The target is a bacterial protein with a TetR-type helix-turn-helix domain. The site on it is mostly helical, running from a loop near the start of the chain, across aromatic and aliphatic side chains, to a helix bearing several glutamates.

Target sequence: MPRKNTRNTKGRIISAAWKLFYEQGYEETTVEDIVFESETSKGSFYHYFDGKDALLGTLANVFDEKYEQLMQVMDPALDAMEKLAYLNHELFAMIDGGVSMDLLARLLSTQLLARGEKHLLDRNRTYFKLLRRIIAEGQQAGQLRTDRTVNDIVKAYALWERALLYDWCLCGGEYSLVAYTDSVTPMFLESYRTDR

The starting design, a 90-residue minibinder: MTVRQKYMRAIGEYVKSGDLDALISKYRKIVEEDGQSEAVNKVLDVIAQGGKTKAQLMSALQDAFDEDDDDDDEAVMLIEIMMLLIFFLQ

The predicted pose of the binder on its target:
């Protein structure tokens, strides 16, 4: 029986893919499996996604949703250093407690090997937009050093977070990601404080 | 406040409180008052049963949105919000 018309085709592909990733694993899931499960076609699939690897970008979008949520609830009286530490802690607590380490590792590895555009580095992501805002405001308020550009600090912070996530995945998730970042990220952030 | 912002605020409150029943109630209220997809309520029904694995919750997500005929942008937004919620469930 046909299940759906062509409306919400992208959503059907995403939900089918993530069901299959959790049921049978990422490597074992093919584009053919996804189009069959979603009752779509290869043509529809490739209209939205360049391949199976592009579906891992949904995880990055979910992280961006978390950043949006955090900005709504974060204490606006925090200074820029406190905001950056808060966001790092809360994102990593979510990952440590709820995200498949295997799928995060797959996201990181496919982005490393990808030719062309890399979604994790897309400057238009909510992640980068919010970081630029916080860091620019922190420089204007005299909280963050100004001998580095906003973009330099954003790149360093994002690199720091990716490096921590990479190590956690490489080690098989054998340590608490949130406890570790809480122990090392404050030292990293201190290098960006204004000398006053 | 947008409908998206309402869902996100409710997740934030749940993260602080651990009160799943309150989150479910707030989501059901958003669906009713803001005319949101019944697919959200279908996923909430499965969540409310308790005892589900992440895999089972992803399956419920697929089943709920498979019957939905919202446009792509609305369906994708709701799927991503529900995935975020699933990641926070204990």
């Amino acid at each position: 029986m046909p299940r759906k018309n062509t409306r919400n085709t992208k959503g059907r592909i995403i939900s089918a893919a993530w069901k299959l990733f959790y049921e049978q694993g990422y490597e074992e899931t093919t584009v053919e499996d996804i189009v069959f499960e979603s009752e779509t076609s290869k043509g529809s699939f490739y209209h939205y996604f360049d391949g199976k690897d592009a579906l891992l970008g949904t995880l990055a979008n979910v992280f961006d949703e978390k950043y949006e949520q955090l900005m709504q609830v974060m204490d606006p009286a925090l200074d820029a250093m406190e905001k950056l530490a808060y966001l790092n802690h809360e994102l990593f607590a979510m990952i440590d407690g709820g995200v498949s380490m295997d799928l995060l590792a797959r996201l990181l590895s496919t982005q490393l090997l990808a030719r062309g555009e890399k979604h994790l580095l897309d400057r238009n992501r909510t992640y980068f937009k919010l970081l630029r805002r916080i860091i620019a405001e922190g420089q204007q308020a005299g909280q963050l050093r100004t001998d580095r550009t906003v973009n330099d600090i954003v790149k360093a912070y994002a690199l720091w977070e990716r490096a921590l996530l990479y190590d956690w995945c490489l080690c098989g998730g054998e340590y608490s990601l949130v406890a570790y970042t809480d122990s090392v990220t404050p030292m990293f952030l201190e290098s960006y404080r204004t000398d006053r | 406040m947008t409908v998206r912002q309402k869902y996100m605020r409710a997740i934030g409150e749940y993260v602080k409180s651990g009160d799943l029943d309150a989150l479910i109630s707030k989501y059901r209220k958003i669906v009713e008052e803001d005319g949101q997809s019944e697919a959200v309520n279908k996923v909430l029904d499965v969540i409310a049963q308790g005892g589900k694995t992440k895999a089972q919750l992803m399956s419920a997500l697929q089943d709920a949105f498979d019957e939905d005929d919202d446009d792509d942008d609305e369906a994708v937004m709701l799927i991503e919000i529900m995935m975020l919620l699933i990641f926070f469930l204990q």

Every structure and binding outcome described here was computed rather than measured. Each candidate was one mutation of the best design so far.

F65L left the binder with weaker predicted binding. The binder's Phe65, on helix 4, had hydrogen bonded through its backbone to the target's Asn8. Leucine offers the same backbone, and the variant could not be placed reliably on the target, so the contacts did not explain the loss.

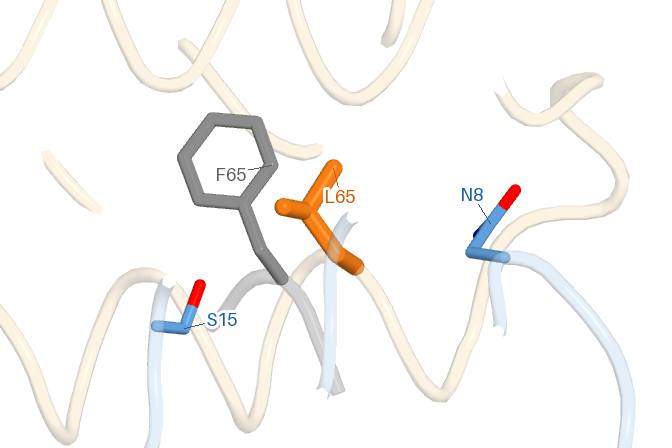
F65L near the target's Asn8 and Ser15, with the old side chain gray, the new one orange and target residues blue. In every panel, a dashed line is a polar contact in that particular model; the text goes by what most predictions agree on, which may be fewer bonds.

R4D, applied to helix 1, yielded a looser modelled binder. The binder's Arg4 had formed salt bridges with the target's Glu65 and Glu68. No trustworthy structure emerged for the variant, but an aspartate facing those glutamates would probably turn attraction into repulsion.

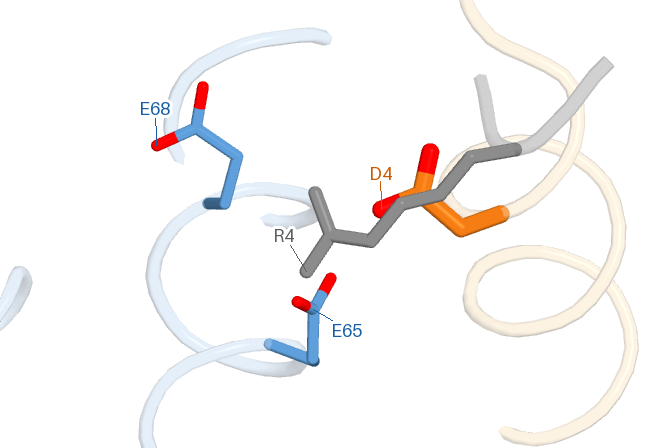
R4D beside the target's Glu65 and Glu68.

The Q62H variant's predicted grip was far tighter than before, and the mutation was kept. The binder's Gln62, on helix 4, had rested against the target's Ser15, Ala16, Lys19 and Glu37, hydrogen bonding to Lys19. Histidine kept those neighbours but bonded instead to Ser15 and the backbones of Ala16 and Glu37. Its rigid ring may have held its nitrogens where this polar patch could use them.

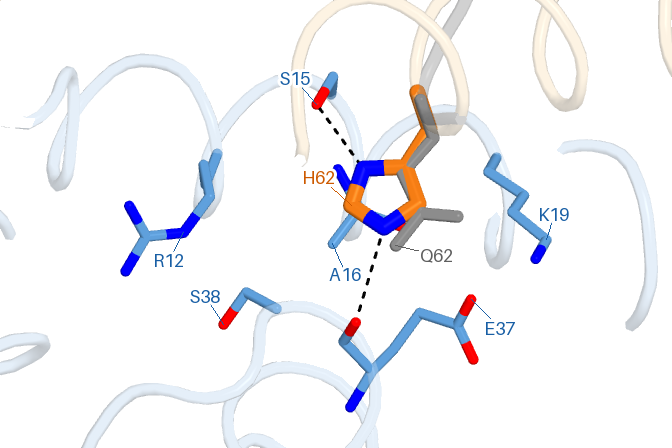
Q62H among the target's Ser15, Ala16, Lys19 and Glu37.

If tested, D69N should come out level with the best design so far, so it was not adopted. The binder's Asp69, in a loop, had only grazed the target's Arg7, while asparagine leaned on neighbouring Asn8. Neither contact seemed to offer an advantage.

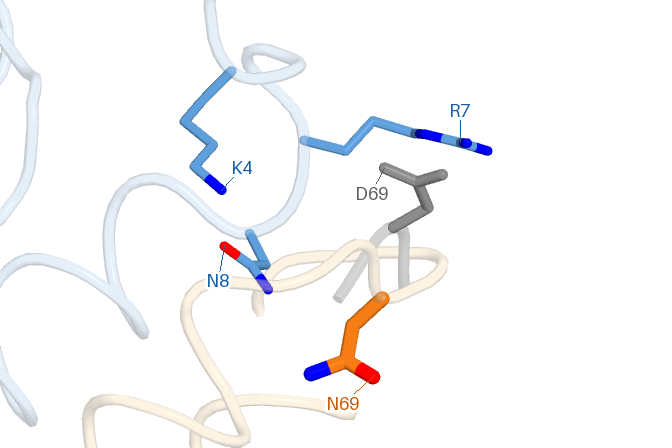
D69N near the target's Lys4, Arg7 and Asn8.

For predicted binding, F87N was very harmful. The binder's Phe87, on helix 5, had nestled among the target's Leu59, Val62, Met94, Gly98 and Val99. Asparagine exchanged all of that for a hydrogen bond to the target's Tyr22, and among other shifts, the binder's Asp72 let go of the target's Lys10. A small polar side chain probably left the hydrophobic pocket unfilled.

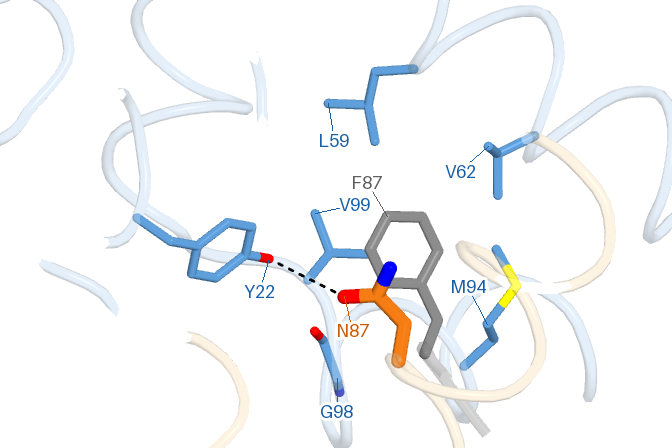
F87N with the target's Tyr22, Leu59, Val62, Met94, Gly98 and Val99.

F87H made for a weaker predicted binder. Histidine also hydrogen bonded to the target's Tyr22 and touched Val99 and Leu103, but gave up phenylalanine's contacts with Leu59, Val62, Met94 and Gly98. The smaller, more polar ring was apparently only a partial substitute.

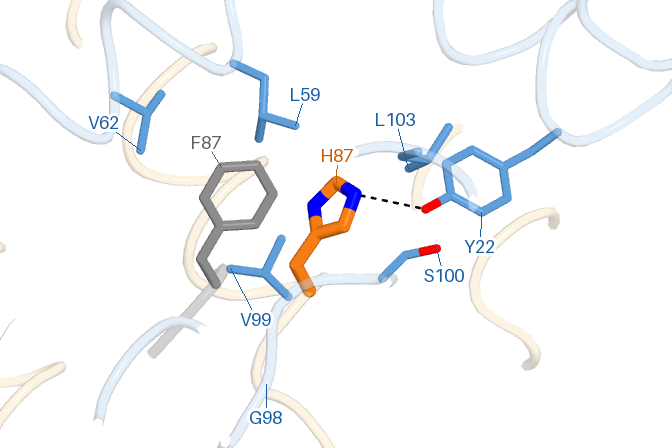
F87H with the target's Tyr22, Leu59, Val62, Val99 and Leu103.

R4K yielded a tighter computed binder and was carried forward. Like arginine, the binder's Lys4 formed salt bridges with the target's Glu65 and Glu68. Together with R4D, this suggested that the position needed positive charge, although the contacts did not show why lysine did better.

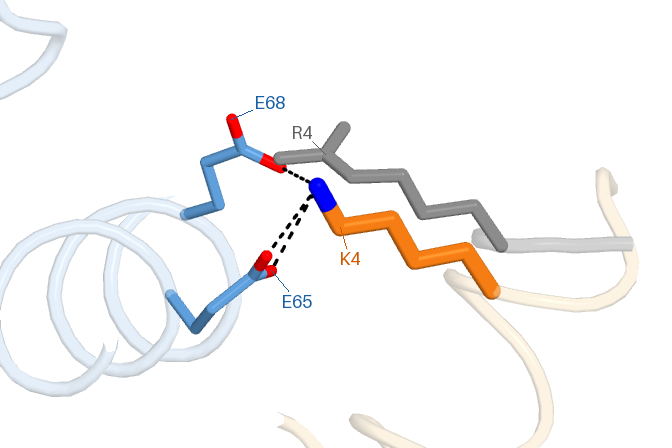
R4K beside the target's Glu65 and Glu68.

The D66I variant's modelled hold on the target was much tighter, making it the best design so far. The binder's Asp66, on helix 4, had sat close to the target's Glu39, negative against negative. Isoleucine packed against the target's Arg12, Ser38 and Glu39. It likely helped both by removing repulsion and by covering the carbon-rich parts of those polar residues.

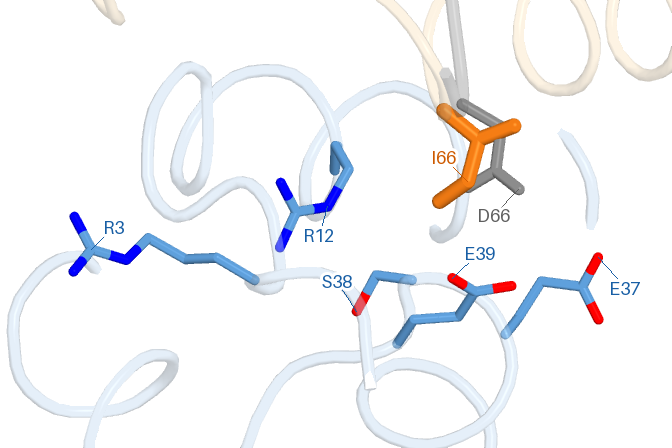
D66I near the target's Arg12, Ser38 and Glu39.

F87M would be expected to finish behind the best design so far in a test. Methionine touched the target's Leu59, Val62 and Val99, just as phenylalanine did in this comparison. Elsewhere, the binder's Lys54 and Met58 lost contact with the target's Gly98 and Trp18, respectively. A flexible chain may have braced this region less well than a flat ring.

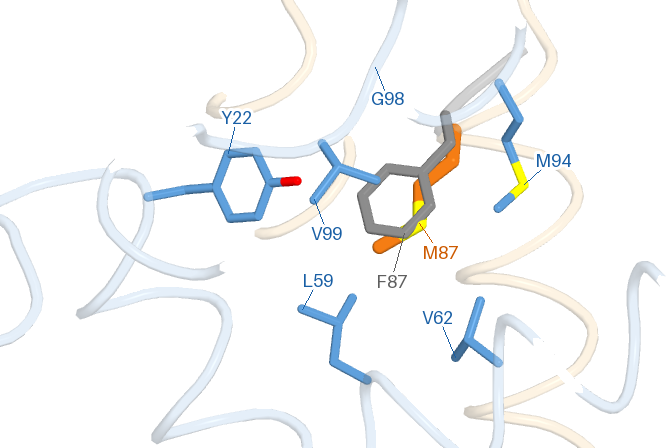
F87M among the target's Leu59, Val62 and Val99.

For computed binding, M8L was beneficial, and it was retained. The binder's Met8, on helix 1, had lain against the target's Glu65 and Gln69, and leucine reached Glu68 as well. Its branched shape may have fitted that helix face well enough to outweigh the packing lost by the binder's Gln5 and Ile11 against the target's Gln72 and Gln69.

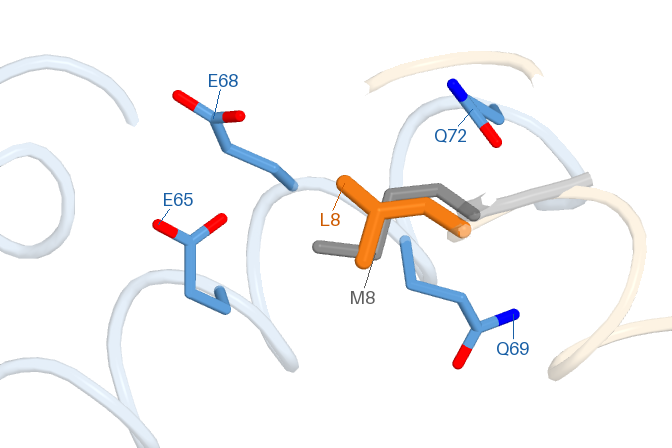
M8L beside the target's Glu65, Glu68, Gln69 and Gln72.

M58Y left an equally good predicted binder, and methionine stayed. Both side chains lay on the target's Trp18 and Tyr22 from helix 4, while the binder's Lys54 slipped off the target's Gly98 in the variant. An extra ring evidently added little to a surface already covered.

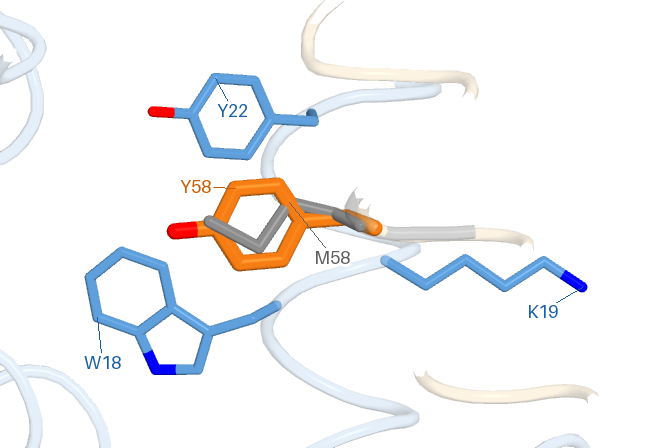
M58Y beside the target's Trp18, Lys19 and Tyr22.

F87Y produced a binder modelled as equivalent to the best design so far, and was set aside. Tyrosine kept phenylalanine's contacts with the target's Leu59, Val62, Gly98 and Val99, lost Met94 and hydrogen bonded to Tyr22. Asparagine and histidine had made that bond too, so the six-membered ring was probably what preserved the fit.

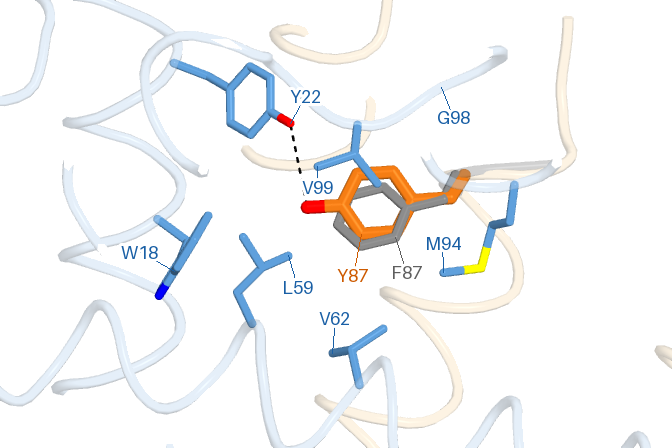
F87Y with the target's Tyr22, Leu59, Val62, Met94, Gly98 and Val99.

The E80Y variant's predicted grip was neither tighter nor looser, so glutamate remained. The binder's Glu80, on helix 5, had touched the target's Asn61 and Val62 and hydrogen bonded to Asn61, but sat near the like-charged Glu65. Tyrosine removed the charge and extended the packing to the target's Ile14 and Thr58, yet lost the hydrogen bond. These effects may have cancelled.

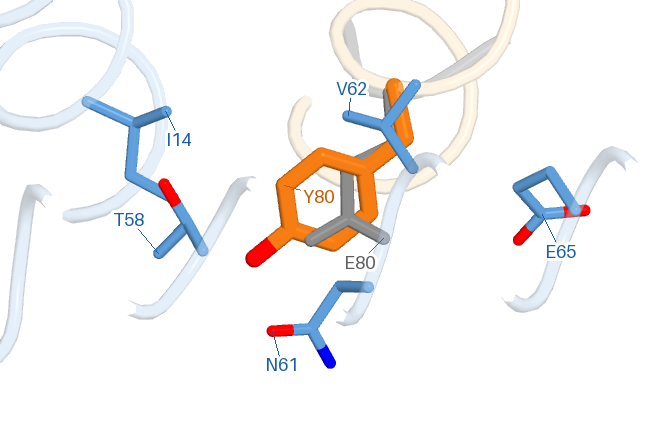
E80Y among the target's Ile14, Thr58, Asn61, Val62 and Glu65.

Put to a test, D72E should roughly tie with the best design so far, and it was not kept. The binder's Asp72, at the start of helix 5, had hydrogen bonded to the target's Tyr48 and the backbone of Asn8, Thr9 and Lys10. The longer glutamate preserved all but the Asn8 bond. The binder's Asp70 also lost its backbone bond to Asn8, perhaps offset by a new salt bridge from the binder's Glu67 to the target's Lys4.

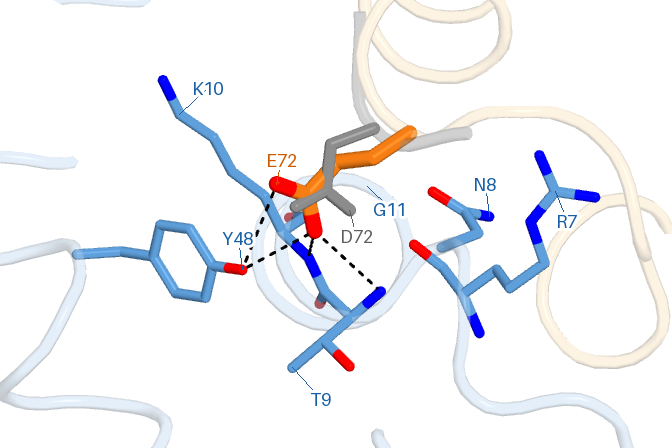
D72E near the target's Asn8, Thr9, Lys10 and Tyr48.

For modelled binding, L8K was detrimental. The binder's Lys8 made a salt bridge with the target's Glu65 but gave up leucine's packing against Glu68 and Gln69. Meanwhile, the binder's Lys4 lost its bridges to Glu65 and Glu68. The new lysine may have competed with the existing one for the same acidic patch.

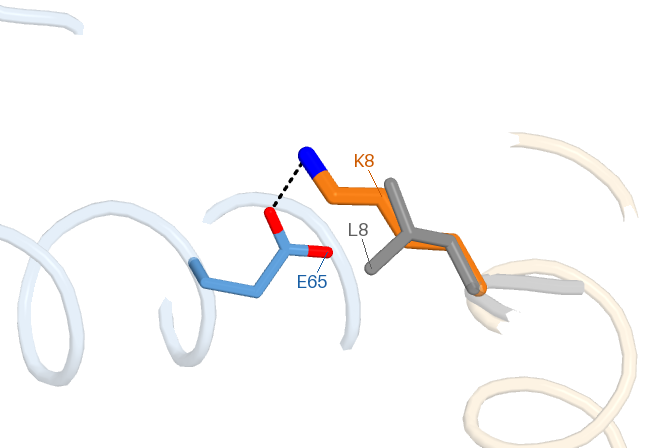
L8K beside the target's Glu65, with the old binder laid onto the new pose.

A55L left predicted binding about as good as before, and alanine stayed. The binder's Ala55, on helix 4, had touched the target's Tyr22, and leucine also reached Glu23. However, the binder's Met58 came away from the target's Trp18, so the added bulk seemed merely to trade contacts.

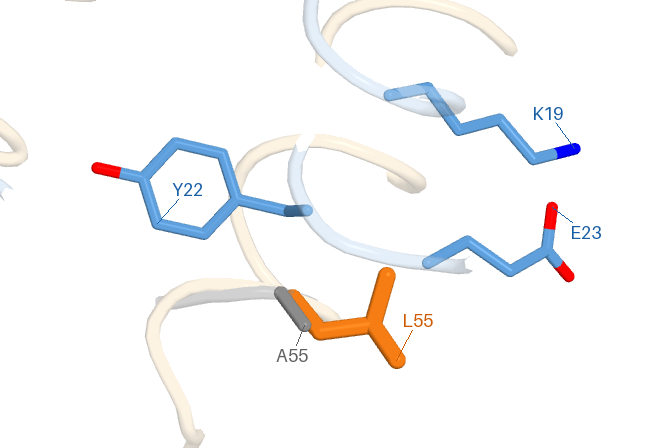
A55L near the target's Lys19, Tyr22 and Glu23.

The best design overall carried R4K+M8L+Q62H+D66I. It was predicted to bind far better than the start, and its interface was modelled with confidence.

Its sequence: MTVKQKYLRAIGEYVKSGDLDALISKYRKIVEEDGQSEAVNKVLDVIAQGGKTKAQLMSALHDAFIEDDDDDDEAVMLIEIMMLLIFFLQ

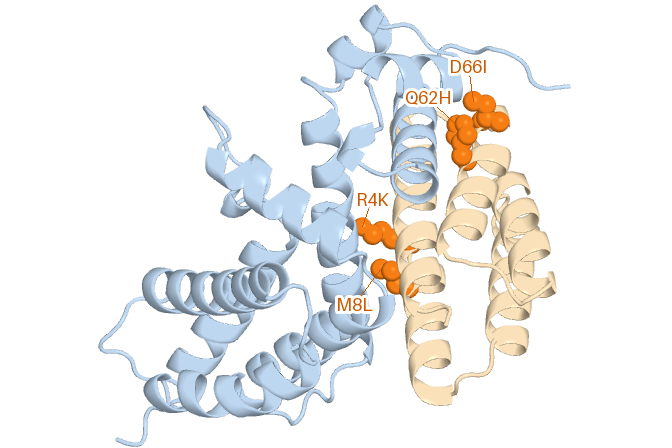
The whole final complex, with the target pale blue, the binder pale orange and side chains that differ from the start as orange spheres.

The predictions favored a binder that engaged this target through helices 1, 4 and 5. On helix 1, that meant lysine at position 4, facing the target's Glu65 and Glu68, with leucine packing beside it at position 8. On helix 4, the largest gains came from a hydrogen-bonding histidine at 62 and an uncharged isoleucine at 66. On helix 5, position 87 called for phenylalanine or tyrosine against the target's Leu59, Val62 and Val99. Binder positions 55, 58, 69, 72 and 80 each tolerated the one alternative tried. The predictions argued against aspartate at 4 or 66, lysine at 8, leucine in place of the binder's Phe65, and small polar or flexible side chains at 87.